Scientist: The target is Immunity protein 22 from Chryseobacterium: MKEKVYSIDNYWDMTVIEGMADFKDNPCYFVNIFSENQNDWTDEYLLTLLPEDILILGKEVWKYWLYWLATSKETKIPHPHDYADQRKNKSFENLLSVDQNPEEYIKAEHNYQNQIVFNDYLQSNSPTMKAKGLFSGKIDGTETFVEWLDEVPLL

The starting binder is an antibody Fv, numbered sequentially along each chain: VH: QVQLQQSGPRLVRPSQTLSLTCAISGDSIFAKGMGWNWIRQSPSRGLEWLGYTRVKYGWWNDYAVSVKSRITVNPDTSRNQFTLQLNSVTPEDTALYYCARRPGPYIFLYWGQGTLVTVSS VL: QSALTQPASVSGSPGQSITISCTGTSSNVVSGIGLSWYQQHPDKAPKVLLYYGSYRRSGVSSRFSGSKSGNTASLTISGLQAEDQADYHCSSYTGNQNIVFGGGTKLTVL

Modelled complex:
């Protein structure tokens, strides 16, 4: 049974490394297991279950990344990583100073807050399942599917 | 077998640039999903990630905030190696420096042998 | 001043179990999926034992296990052996490719 992939946060060539997908009617975050014996990525993944509200935040982060890619030359808003680094040192009000684009900074701040909550969830939770994942469709995260096989609970 | 071999000077004077090289054997610097990292270790601060270079839509770098203004990590694809440059060093930069191969974002799986660098007059 | 706090030293006798803690701060939270544990023998580079939280690296003895409760992670070594005498480091991914380490714990086998 093919399940929906919501994002591919990392991939190389034809190999999917990490992202979000469904797992038996529940959203999950998946991470590829690298094989030292093969010196290569595998088709095995570690799965961390996501609450629905966390999935929504993750999808919003992905949508903002695509928006930023499409608009950053006009808006001149920093890359989301650079925004996050600046936000560690300055309040939102200090970043939103004279001659800034306030509407675009509000969007960037909303995304920053979503990233914090999403990352806090992943930091607070460990993977609970291992499974073989067979990915199909477009590698860019649009119309992408996964079939999970050989599921094993982690102790 | 993937191996990382380090080279570079072990004594650097204050205010100069610390430069180290990490040669990769048994795999390519273009190996998919790999970051090429520098980490240092000192008695006072323990292990400290410094930064890396990687291929993802071109060459990317990320650096630790503590050294971001002074550090550069460069690939040398023709020699299958990568380098660390740390500018304006002080005695506080004295440490055992390691290069490391990092599959994905979480894990330093392969490490070089380490190079002890002393910053002293 | 390490980003994660570990005890400086722990000791045990052969055959015993010991636990090494790794505690984060509000600024450096111990990650679930981004948590790793490294073993370092004298004059050697660190070697990862556990990663993705508690996933054991291939070839690492099942005597090594990991757990996490809140902002504290634990490495447990059961059936302590002489060769387990080493330094142990925790690390946590903190976002934006950054990884922070604990101060390290020297394990002495008596």

Where do they meet?

Colleague: The heavy chain covers target Trp12, Phe34 and Trp41, near several acidic residues. The light chain lies against target Tyr29, Val31, Leu46 and the stretch around Gln123. All structures and binding outcomes here are computed, not measured.

Scientist: Does heavy P105R improve binding?

Colleague: Yes, the predicted gain is large, and this becomes the working design. In CDR-H3, proline only grazes target Asn10 and Glu18, whereas arginine lies against Glu18 and forms a salt bridge. Heavy Tyr106 loses its packing on target Val31. The gain may owe more to freeing the loop from proline than to the new charge.

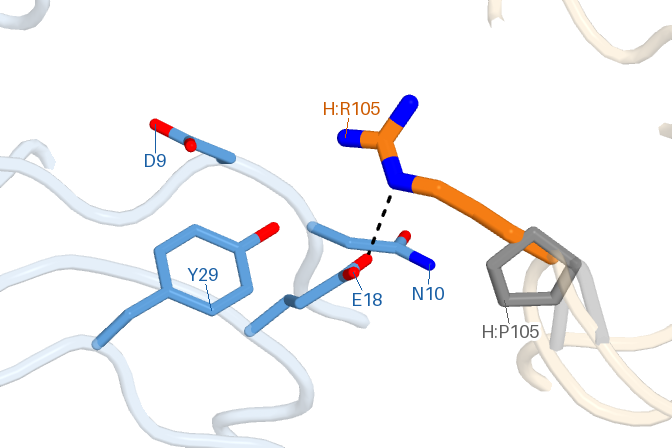
Heavy P105R, with the old side chain gray, the new one orange, and target Asp9, Asn10, Glu18 and Tyr29 blue. Throughout, dashed lines are the polar contacts of just the one model drawn; a bond that most other predictions lack is treated as absent in the text.

Scientist: Does light N28V/Y55L weaken or strengthen the grip?

Colleague: It strengthens the predicted grip, and both replacements stay. Light position 28, in CDR-L1, has no lasting contact either way. In CDR-L2, leucine gives up tyrosine's packing against target Ile33 and Leu46, and contacts elsewhere with target Trp12, Glu18 and Gln123 disappear. These losses don't explain the improvement.

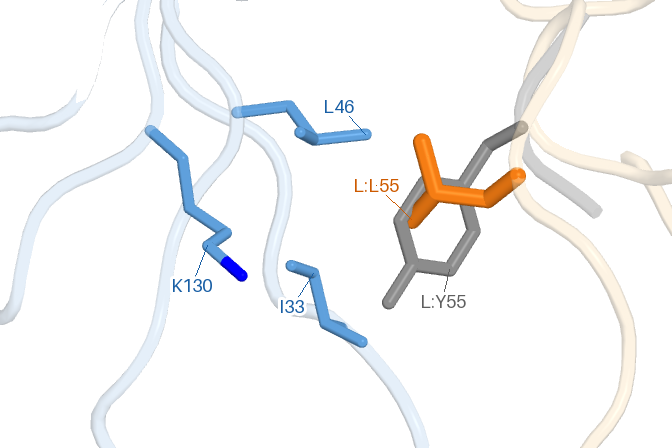
Light Y55L with target Ile33, Leu46 and Lys130.

Scientist: What is your verdict on heavy I107Y: a help, a hindrance, or neither?

Colleague: Neither, by prediction, so the working design stands. This CDR-H3 isoleucine has no steady partner, and tyrosine merely brushes target Phe34. Other residues gain contacts with target Glu18, Ile33 and Glu36, without evident benefit.

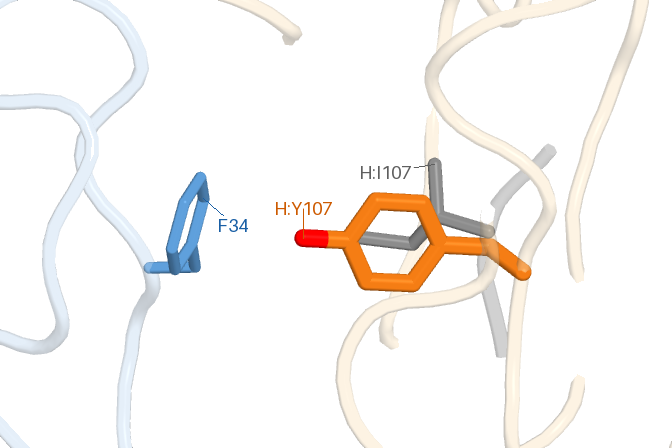
Heavy I107Y with target Phe34.

Scientist: Is heavy K56G/light G32T likely to gain or lose affinity?

Colleague: It is expected to lose affinity and is set aside. Glycine removes CDR-H2's faint contact with target Asp9 and Asn10. The CDR-L1 threonine keeps the backbone hydrogen bond to target Gln123, bonds to the backbones of Leu122 and Asn125, and packs along Ser124 to Ser126. Added contacts may not offset altered loop flexibility, but this step cannot separate the replacements.

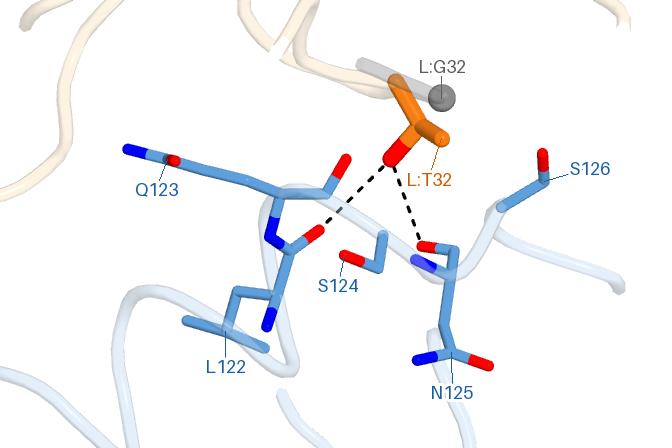
Light G32T with target Leu122 through Ser126.

Scientist: Does heavy F30T/M34H improve binding?

Colleague: No, predicted binding worsens, so neither stays. Both sit in CDR-H1, where position 30 holds no steady contact before or after. Methionine rests against target Phe34 and Trp41, while histidine keeps only Phe34, and heavy Lys32 loses its hydrogen bond to target Thr15. A flexible, nonpolar side chain may suit that aromatic patch better.

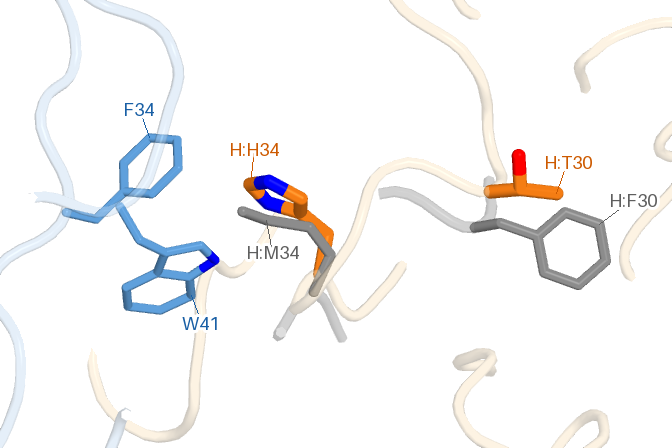
Heavy F30T/M34H with target Phe34 and Trp41.

Scientist: Does heavy G33M/light S54F loosen or tighten the hold?

Colleague: It loosens the modelled hold and is dropped. The CDR-H1 glycine skims target Ile17 and Trp41; methionine presses against both, plus Tyr11 and Trp12. In CDR-L2, phenylalanine reaches target Leu154, where serine has no partner. The extra bulk may carry a cost, though the contacts don't reveal it.

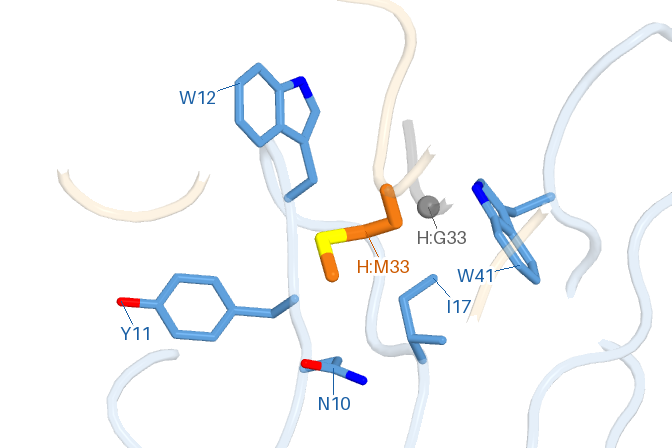
Heavy G33M with target Tyr11, Trp12, Ile17 and Trp41.

Scientist: Is heavy K32G/V55Y a help, a hindrance, or neither?

Colleague: A large predicted hindrance, so it is discarded. In CDR-H1, lysine packs against target Thr15 and hydrogen-bonds to it; glycine retains only the backbone bond to target Trp41. Neither valine nor tyrosine engages the target steadily from CDR-H2. Losing lysine is the plausible cause, although it isn't tested alone.

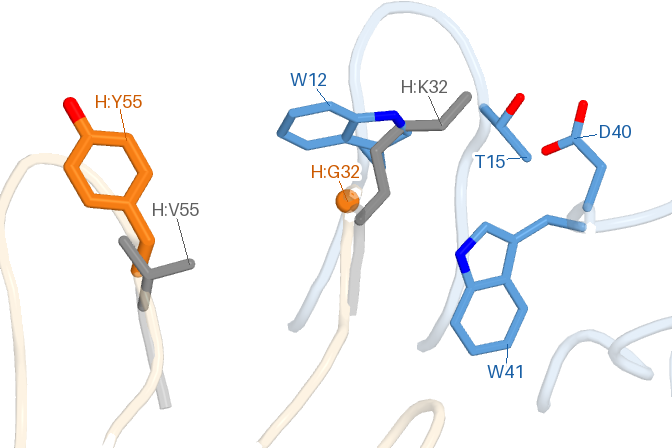
Heavy K32G/V55Y with target Trp12, Thr15, Asp40 and Trp41.

Scientist: Would you expect heavy R105E/light T94L to gain or lose affinity?

Colleague: Likely neither; predicted affinity holds, and the working design is unchanged. Glutamate trades the salt bridge for a like charge near target Glu18, and the CDR-L3 replacement loses a backbone hydrogen bond to target Gln123. Unless the replacements compensate for each other, this suggests that removing heavy Pro105 matters more than the bridge.

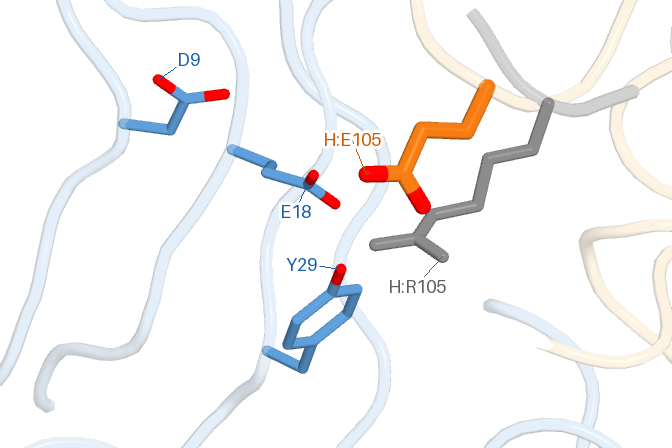
Heavy R105E with target Asp9, Glu18 and Tyr29.

Scientist: Does light I33M improve binding?

Colleague: No, computed binding is worse, so isoleucine stays. From CDR-L1 it contacts target Pro127, and methionine adds Tyr29 and Val31. Wider contact doesn't explain a loss; perhaps the branched, less flexible isoleucine steadies the loop.

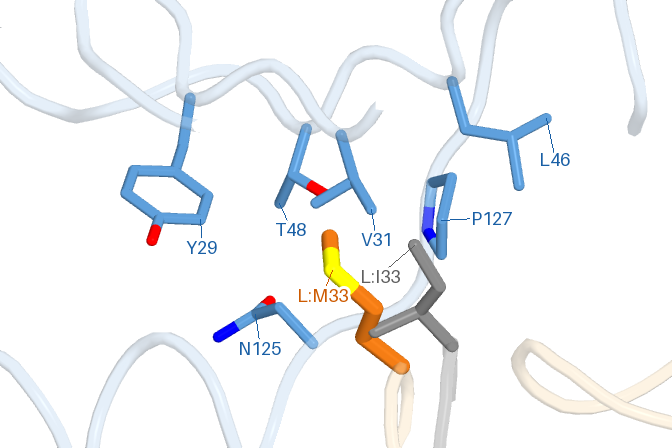
Light I33M with target Tyr29, Val31 and Pro127.

Scientist: Does heavy G33K/R105Y weaken or strengthen the grip?

Colleague: It weakens the predicted grip and isn't kept. Where glycine makes only glancing contact, lysine forms salt bridges with target Asp9 and Glu18, packs against Ile17 and Trp41, and makes a backbone bond to Tyr11. Tyrosine still rests on target Glu18 but cannot form arginine's bridge. Both steps that enlarge heavy Gly33 fare worse, hinting that glycine suits this loop, though neither isolates it.

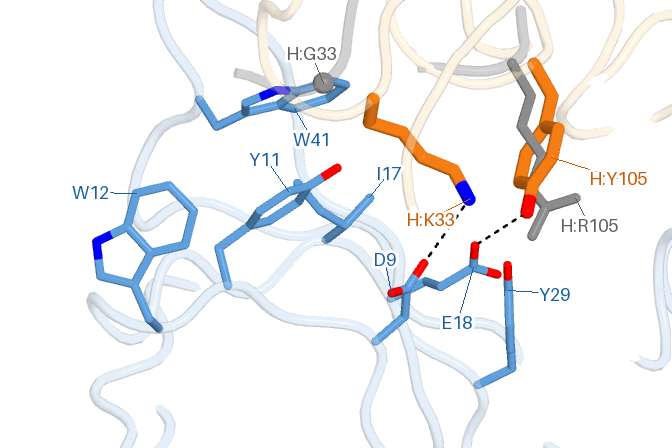
Heavy G33K/R105Y with target Asp9, Tyr11, Ile17, Glu18 and Trp41.

Scientist: Your verdict on light N98G: help, hindrance, or neither?

Colleague: Neither, really, in the predictions, so asparagine remains. This CDR-L3 position has no persistent contact with either residue. Its neighbours pick up contacts with target Gln123 and Ile116, to no clear advantage.

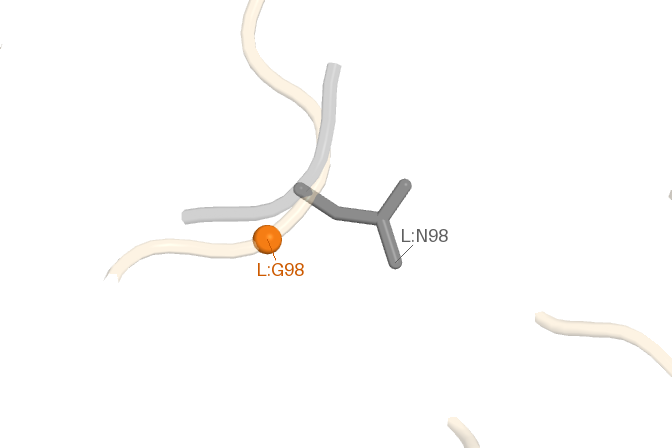
Light N98G, with no target residue near enough to draw.

Scientist: Is heavy I107Y/light Q97Y likely to gain or lose affinity?

Colleague: It is predicted to gain, and both replacements join the working design. Neither old residue has a steady partner; heavy Tyr107 brushes target Phe34, and light Tyr97, in CDR-L3, grazes target His81. Elsewhere, heavy Trp60 and Val65 settle against target Trp65 and Asp85 respectively, and heavy Tyr110 hydrogen-bonds to target Glu36. Since heavy I107Y alone is neutral, light Q97Y or the pairing probably helps, perhaps by adjusting how the binder sits.

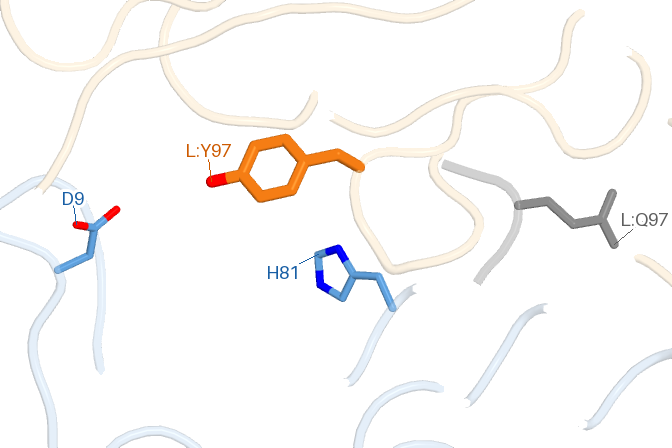
Light Q97Y with target Asp9 and His81, the old binder laid onto the new pose.

Scientist: Does heavy M34L/P103A improve binding?

Colleague: No, predicted binding is far worse, and the pair is dropped. Leucine preserves methionine's contacts with target Phe34 and Trp41. The CDR-H3 proline also packs against both, but alanine scarcely reaches Trp41. Contacts elsewhere with target Tyr29, Ile33 and Glu36 are lost too. Proline's ring may provide both packing and loop shape, though leucine could share the blame.

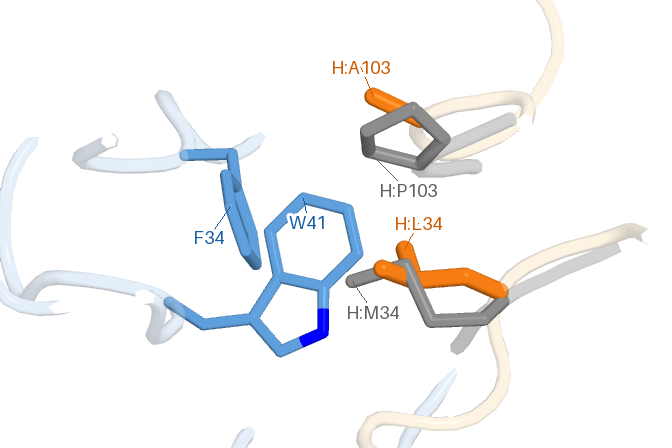
Heavy M34L/P103A with target Phe34 and Trp41.

Scientist: Does heavy K56D/light N96S weaken or strengthen the grip?

Colleague: It weakens the modelled grip, so neither is retained. Heavy Lys56 now forms a salt bridge with target Asp9, which aspartate exchanges for packing and a hydrogen bond at Tyr11. In CDR-L3, serine loses asparagine's hydrogen bond and packing with target His81. Heavy-chain packing against target Trp65, His81 and Asp85 also recedes. Either replacement could be responsible.

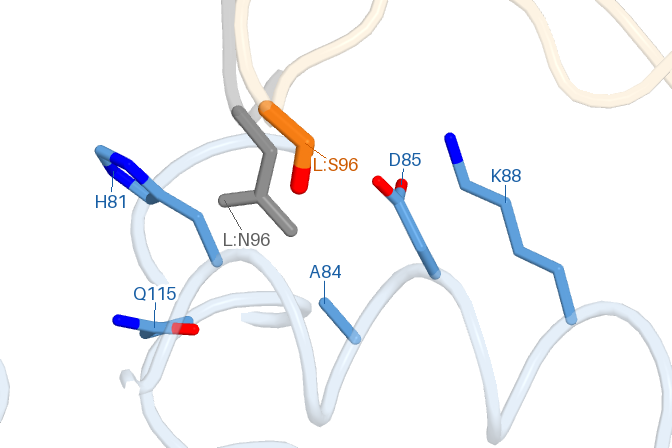
Light N96S with target His81, Ala84 and Lys88.

Scientist: Which design ranks highest overall?

Colleague: The one carrying heavy P105R/I107Y and light N28V/Y55L/Q97Y, predicted to bind far better than the start, with a confidently modelled interface: VH: QVQLQQSGPRLVRPSQTLSLTCAISGDSIFAKGMGWNWIRQSPSRGLEWLGYTRVKYGWWNDYAVSVKSRITVNPDTSRNQFTLQLNSVTPEDTALYYCARRPGRYYFLYWGQGTLVTVSS VL: QSALTQPASVSGSPGQSITISCTGTSSVVVSGIGLSWYQQHPDKAPKVLLYYGSLRRSGVSSRFSGSKSGNTASLTISGLQAEDQADYHCSSYTGNYNIVFGGGTKLTVL

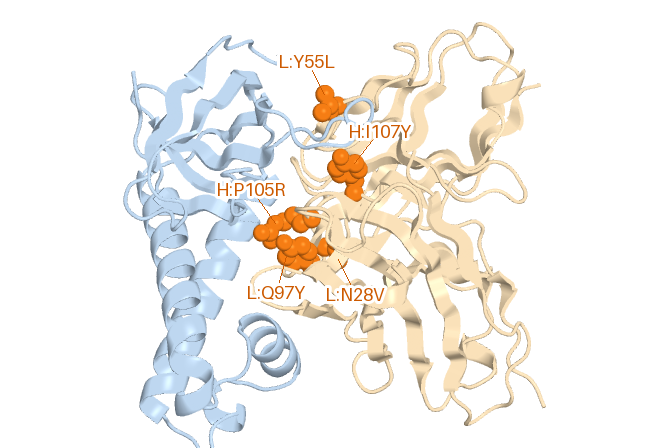
The whole final complex, with the target pale blue, the binder pale orange, and side chains that differ from the start as orange spheres.

Scientist: What does this target want from a binder?

Colleague: The predictions favor nonpolar packing on target Phe34 and Trp41 from heavy Met34 and Pro103. Around that, they favor long, positive side chains: heavy Lys32 by target Asp13 and Thr15, and heavy Lys56 by target Asp9. Heavy 105 does well with arginine, though avoiding proline may matter more than charge. On the light chain, they favor branched Ile33 against target Pro127, and hydrogen-bonding Asn96 with aromatic Tyr97 near target His81.

They discourage trimming those contact residues or enlarging heavy Gly33 and light Gly32, though most of this evidence comes from paired replacements. Extra contacts alone are a poor guide, since several variants add them and still lose predicted affinity.